# Editing a minibinder against an Oerskovia leucine-rich repeat protein

The target is a leucine-rich repeat domain-containing protein from Oerskovia, possibly a single domain of it, and the binder is an 85-residue minibinder.

Target sequence: MSPRPVGAVPASIVGGLEILYVQGRLHAELDLARAQRLRSLTLAQDQVEALSSAPVLEHCGLESATRFSSSIFEGCATLRSAFVTADNRAANPGWDFSAQGEFPLERLTLMDGGARSLDGIAALPRLRGLTILPREDAGLEQHLDLRPLAACSRLRRLVLHRSGTLDNAHVLDELTDLETVKVRRGAVDRTVEDRAWLRVL

Starting binder sequence: MNPMKLVFRRVGDDGTKRIYILELEGDKIIVRYADLTDGEIDDENGKPFEYIVEEVDESIVKELGFKNLEDFKALVEIVKAMREN

Co-folded model of the target and the binder:
Amino acid sequence: MSPRPVGAVPASIVGGLEILYVQGRLHAELDLARAQRLRSLTLAQDQVEALSSAPVLEHCGLESATRFSSSIFEGCATLRSAFVTADNRAANPGWDFSAQGEFPLERLTLMDGGARSLDGIAALPRLRGLTILPREDAGLEQHLDLRPLAACSRLRRLVLHRSGTLDNAHVLDELTDLETVKVRRGAVDRTVEDRAWLRVL
Amino acid sequence: MNPMKLVFRRVGDDGTKRIYILELEGDKIIVRYADLTDGEIDDENGKPFEYIVEEVDESIVKELGFKNLEDFKALVEIVKAMREN
Repeated sequence: MSPRPVGAVPASIVGGLEILYVQGRLHAELDLARAQRLRSLTLAQDQVEALSSAPVLEHCGLESATRFSSSIFEGCATLRSAFVTADNRAANPGWDFSAQGEFPLERLTLMDGGARSLDGIAALPRLRGLTILPREDAGLEQHLDLRPLAACSRLRRLVLHRSGTLDNAHVLDELTDLETVKVRRGAVDRTVEDRAWLRVL
Repeated sequence: MNPMKLVFRRVGDDGTKRIYILELEGDKIIVRYADLTDGEIDDENGKPFEYIVEEVDESIVKELGFKNLEDFKALVEIVKAMREN
């Protein structure tokens, strides 16, 4: 049985919203185009038709996600931070960075969704923080090639300690702003184990 | 059953910023709210006020800073619906 909407969030409320955090499901229509002040939105992913409709959105949380593509950020000129948590029932969760265009994200966190490839991550040239924490059972078998991260010249923090193997980690030496890289024991080649930025968990 | 809540920060008609937390407790709506100045809670002790809504009328709606009774009733129905699924 499908839940039925109880109507819409009143326009007088939507127009004044700066932050909306929904713990649970919002059983009402939300007119993001009218949310002219909304800077931070946390909602289940399937309740968001187009993030770009919110003209000043800076931060989003997408819960129970089943779509893992950079294309969900298309048109979001003001979006700087995203936190996406995979639905625990999602099959084969894995982020796809191959969407066209560039996005202004400075921080991206992917919980329980992972990524099979970083190809296309150049679409996030302003990225300062990247966290990818796949489900533990899937992450240990994963090989992730780090070479595409050379395009993220502003990267300061990288959190990958649920991934089993991180290939070509030496490319991170090219990232002059890099402060911290968190990895699992044994995930990186011995040749980079002495790097000041490396933290083994 | 997991607790469900609706949290929002809103600018009222007079420019006052107010943060709200709406939750359902039994058949009653709990409204916690506080005015904000420069991002900080603007009250004597820095604590949000808490209001338990047992009946909805216009005086309560205006005290809570909503435009009218219809708007507040819509929020109440949204919070009630969140609990059901």

The binder's first strand and the loop before it run along the target from G16 to Q23, forming backbone hydrogen bonds as neighbouring strands do in a sheet. Its second helix and the preceding loop cover a largely nonpolar patch that includes target V6, V9, P10, I13, H27 and A28. Below, target residues are always marked as such, and all others belong to the binder.

All structures and binding outcomes here are computational estimates, not measurements.

## 1. K5E/V11F

K5E/V11F is predicted to impair binding severely compared with the starting design. K5 originally pairs its backbone with target Q23 and rests against it, while V11, on the first strand, bonds to the backbone of target G16 and touches target E18 and R37.

The edited binder cannot be placed reliably, so its contacts are unknown. Either the charge reversal or the bulky ring might disturb an end of the paired segment. The starting design remains the running best.

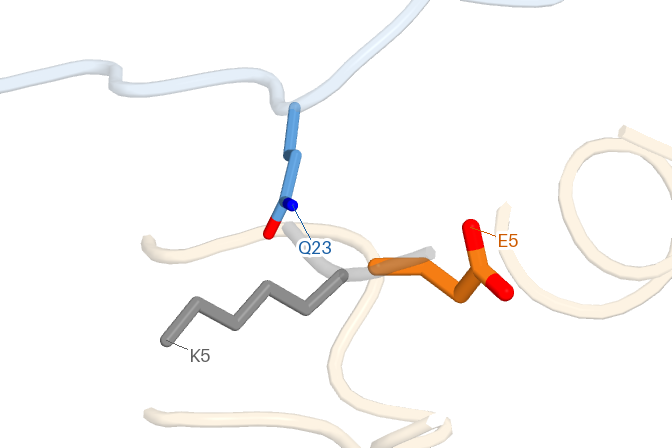
K5E beside target Q23, with the old side chain in gray, the new one in orange and the target in blue. Throughout, dashed lines are the polar contacts of just the one model drawn; the text counts only contacts that most of the models share.

## 2. R10A/F66L/L75I

With R10A/F66L/L75I, predicted binding is greatly reduced. Before the edits, R10 on the first strand lies against target G16, and both loop residue F66 and helix residue L75 meet target I13.

No trustworthy bound arrangement emerges. Shrinking or reshaping the hydrophobic side chains around target I13 may loosen the fit, although losing the arginine could matter too. The edits are dropped.

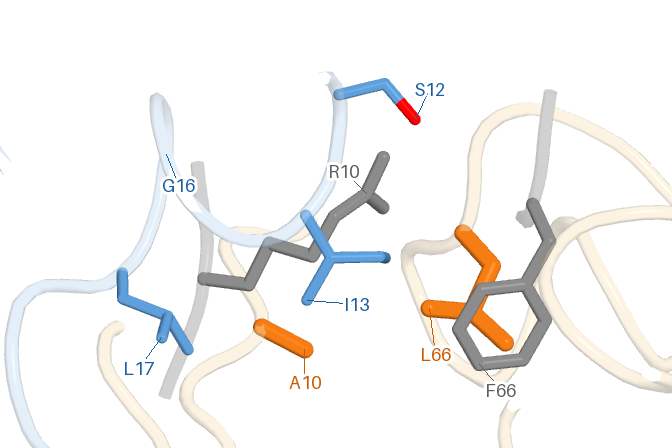
R10A and F66L with target S12, I13, G16 and L17.

## 3. R9Q/G46M

R9Q/G46M is predicted to be neutral. On the first strand, Q9 replaces the arginine's salt bridge to target E18 with a hydrogen bond. It keeps the backbone pairing with target E18 and I19 and still leans on the latter, which suggests that a positive charge is dispensable here. Loop position 46 has no lasting target contact as either residue. The running best does not change.

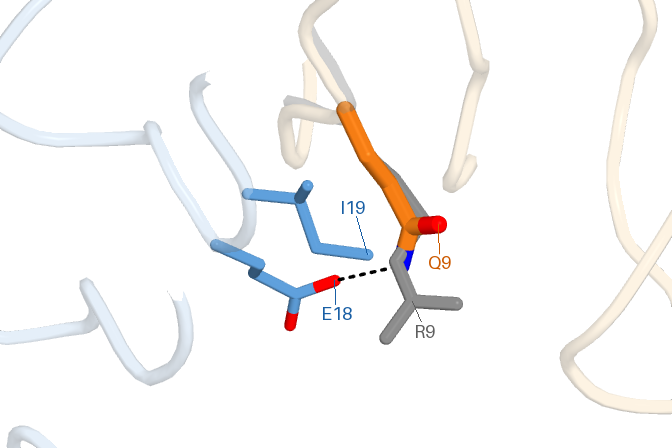
R9Q with target E18 and I19.

## 4. E77K

E77K is expected to enhance affinity. This residue of the second helix rests on target V6 as either glutamate or lysine. Elsewhere, A81 gains contact with target V6 and M4 loses contact with target G24.

Lysine's longer hydrocarbon stem may suit the valine, or its charge may be more favorable here, but the contacts do not settle the cause. E77K is carried forward in the new running best.

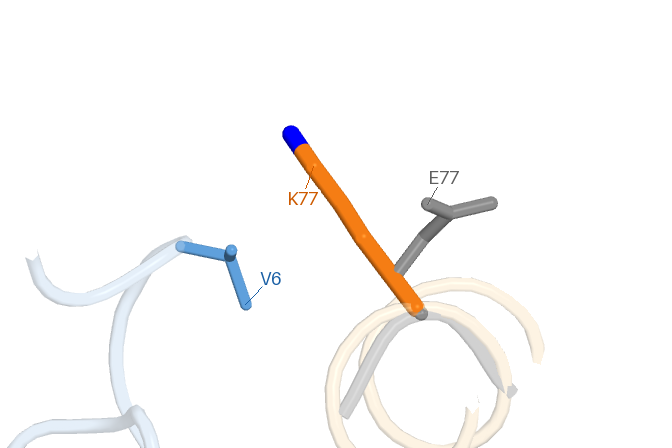
E77K beside target V6.

## 5. R10Q/D71P

Predicted binding falls sharply with R10Q/D71P. Where R10 touches target G16, Q10 also reaches target I13 and L17 and bonds to the backbone of target I13. In the second helix, P71 keeps the aspartate's contact with target P10 but lacks its hydrogen bond to target S12, and K67 also loses hold of that serine.

Proline has no polar side chain and can distort a helix, making it a plausible cause, though the two edits are not separated. Neither is kept.

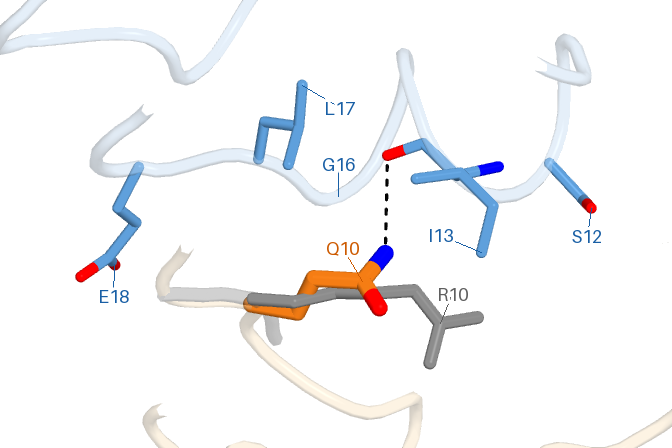
R10Q with target S12, I13, G16, L17 and E18.

## 6. V7I/A74Q

V7I/A74Q is predicted to improve binding. I7, a branched residue well suited to a strand, preserves the valine's backbone pairing and side-chain contact with target Y21. On the second helix, A74 only touches target P10, whereas Q74 also forms hydrogen bonds to the backbone of target V6 and A8.

Glutamine's long, polar side chain appears to satisfy exposed backbone groups in this target loop, although the larger I7 may contribute as well. Both edits join the running best.

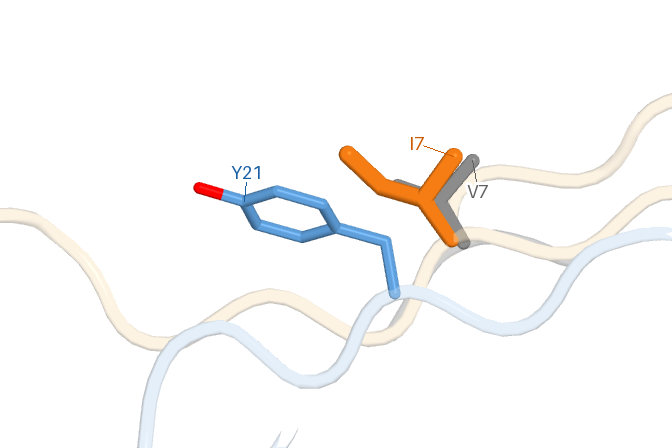
V7I beside target Y21.

## 7. R32I/A34I

R32I/A34I is predicted to be strongly deleterious. Both positions lie on the third strand, without stable target contact before or after. Nevertheless, P3 loses its backbone hydrogen bond to target Q23 and L6 parts from target V22, while M82 gains contact with target H27.

The effect is presumably indirect, perhaps because the isoleucines change how the binder's own sheet packs. The running best stays as it is.

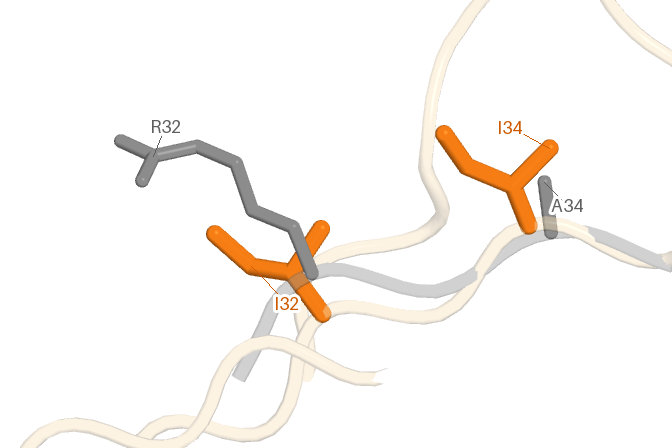
R32I and A34I, with no target residue near enough to draw.

## 8. R9Q/N68S

R9Q/N68S leaves predicted binding essentially unchanged. Q9 again trades the salt bridge with target E18 for a hydrogen bond and preserves the strand pairing. It also removes a positive charge near target R39, but K17 now lies close to that arginine, possibly offsetting any relief. L6 loses contact with target V22, and loop position 68 stays off the interface. The edits are not retained.

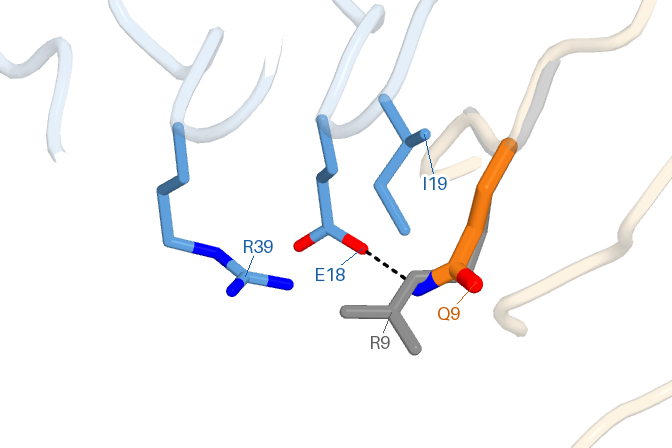
R9Q with target E18, I19 and R39.

## 9. R9N/M82Q

R9N/M82Q is expected to reduce affinity. N9 maintains the strand pairing, but the salt bridge gives way to hydrogen bonds with the backbone of target E18 and I19. On the second helix, M82 only grazes target residues V22 to R25 and H27, while Q82 settles against that histidine. L6 loses contact with target L20.

Asparagine may be too short to engage the glutamate side chain as arginine and glutamine do, or the polar Q82 may be responsible. The running best stands.

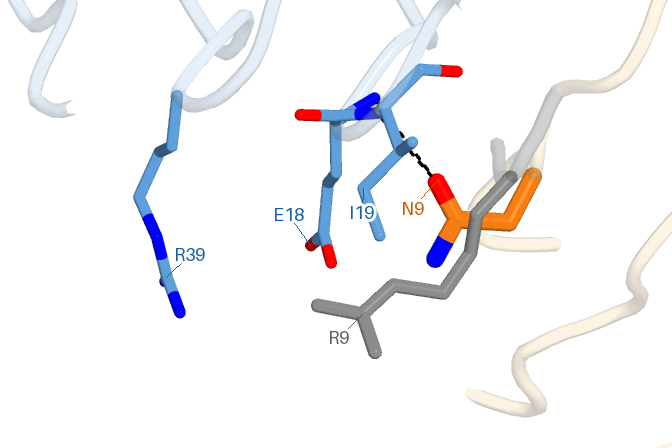
R9N with target E18, I19 and R39.

## 10. M4P/R9Q/N85Q

Predicted binding is improved by M4P/R9Q/N85Q. Q9 again hydrogen-bonds to target E18 and removes the charge near target R39. In the terminal loops, M4 brushes target Q23 and G24 and P4 only the former, while position 85 skims target P3 and H27 both before and after. L6 loses contact with target V22.

These contacts offer no clear explanation. Since both earlier designs with R9Q are neutral, the loop edits may matter, perhaps through proline stiffening the approach to the first strand. All three edits enter the running best.

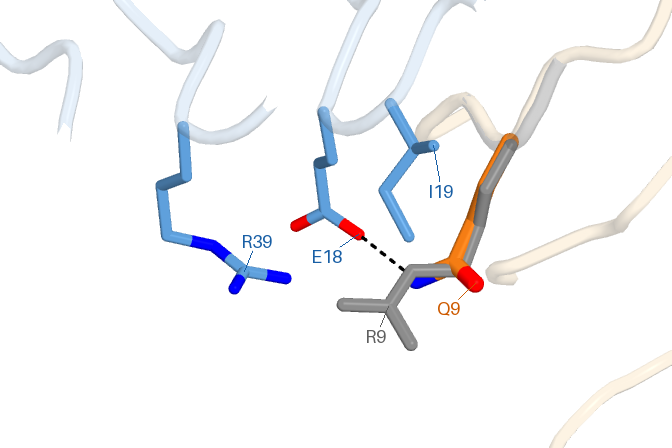
R9Q alongside target E18, I19 and R39.

## 11. F8I

F8I makes little difference to predicted binding. On the first strand, F8 lies against target L17 and L20, while I8 reaches only target L17. A smaller hydrophobic side chain seems adequate on this leucine surface, so the aromatic ring is probably not essential. The running best keeps F8.

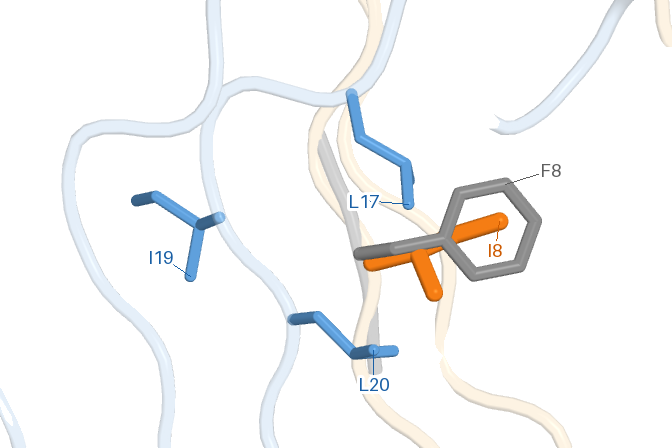
F8I with target L17, I19 and L20.

## 12. Q74V/M82Y

Q74V/M82Y is predicted to impair binding substantially. V74 still touches target P10 but cannot make the glutamine's hydrogen bonds to the backbone of target V6 and A8. Y82 replaces the methionine's glancing contacts by resting on target H27 and bonding to the backbone of target R25, and Q85 gains a hydrogen bond to target H27.

Meanwhile, P3 and K5 lose their hold on target Q23. The tyrosine may crowd that end of the paired segment, compounding the loss at position 74. Both edits are discarded.

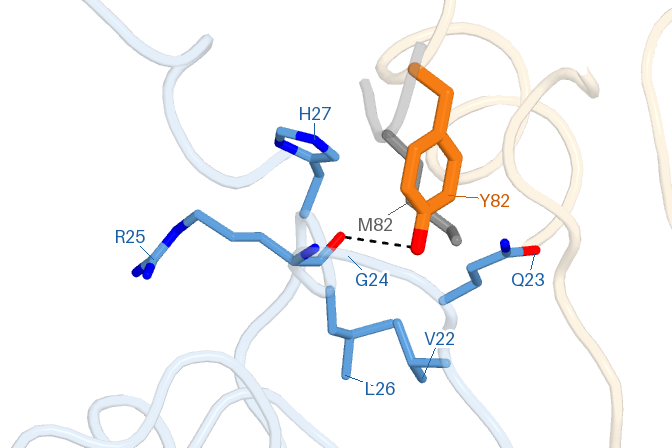
M82Y with target V22, Q23, G24, R25, L26 and H27.

## 13. K5Y/F8N

With K5Y/F8N, expected affinity drops steeply. In the running best, K5 pairs with target Q23 and F8 covers target L17 and L20. The new complex is too uncertain for its contacts to be read.

Given that isoleucine is tolerated at position 8, placing a polar asparagine against the leucines is a likely problem, though Y5 could also interfere. The running best is unchanged.

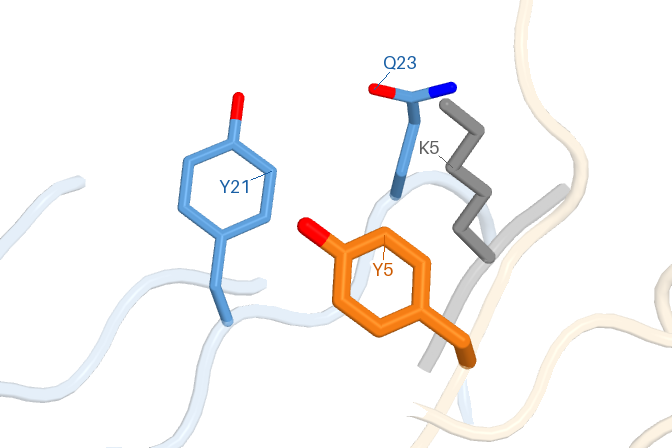
K5Y with target Y21 and Q23, shown with the variant laid onto the earlier design's pose.

## 14. E23W/P48K

E23W/P48K is predicted to be beneficial. Position 23 on the second strand and position 48 on the fourth make no persistent target contact in either form. A backbone hydrogen bond to target Q23 shifts from P3 to K5, and A81 loses contact with target V6.

The interface changes do not account for the gain. Tryptophan favors strands and proline usually disrupts them, so the binder's own sheet may be better supported. This design becomes the running best.

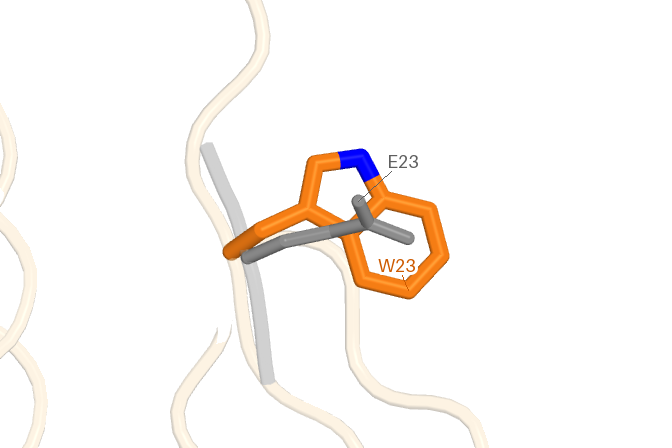
E23W, with no target residue close enough to show.

## 15. F8Y/Q74E/K77R

F8Y/Q74E/K77R reduces predicted binding. Y8 keeps contact with target L17 and L20 and adds target I13. E74 retains contact with target P10 and the bond to target A8, but loses the bond to target V6. R77 leaves target V6 to bond with the backbone of target H27. Elsewhere, Q85 gains a bond to the backbone of target R25, R10 loses target S12 and L17, and F66 loses target I13.

Unlike glutamine, a charged glutamate side chain cannot donate a hydrogen bond, which may loosen the hold on the target loop. Y8 may also displace F66. None of these edits is kept.

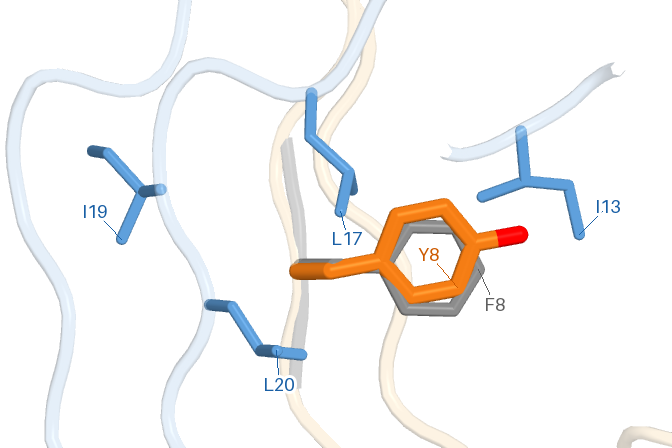
F8Y with target I13, L17, I19 and L20.

## The final design and what the target wants

The overall best is design 14, which carries M4P/V7I/R9Q/E23W/P48K/A74Q/E77K/N85Q. Its predicted binding is greatly improved over the start, and its interface is modelled with confidence.

Final binder sequence: MNPPKLIFQRVGDDGTKRIYILWLEGDKIIVRYADLTDGEIDDENGKKFEYIVEEVDESIVKELGFKNLEDFKQLVKIVKAMREQ

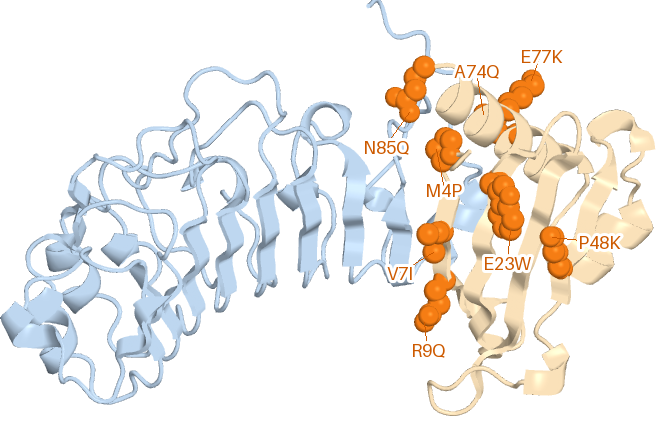
The whole final complex, with the target in pale blue, the binder in pale orange and side chains that differ from the start as orange spheres.

The predictions favor a binder whose positions 5, 7, 9 and 11 pair with the target backbone between G16 and Q23. They favor a branched hydrophobic residue at 7 against target Y21, phenylalanine or isoleucine at 8 against target L17, and glutamine or arginine at 9 to reach target E18, which also forms a salt bridge with K17.

Around the second helix, the favored designs keep hydrophobic F66 and L75 on target I13, and I78 on target V9 and A28. They combine these with D71 bonding to target S12, glutamine at 74 bonding to the target loop's backbone, and lysine at 77 beside target V6. E77K is the only predicted gain traced to a single edit.

The warnings all come from combined edits, so blame for any one is tentative. The predictions argue against polar groups at 8, proline at 71, valine or glutamate at 74, tyrosine at 82, trimming the side chains around target I13, and disturbing K5, R10 or V11. They also call for care in the strands behind the interface, where edits can raise or sharply lower predicted binding without touching the target.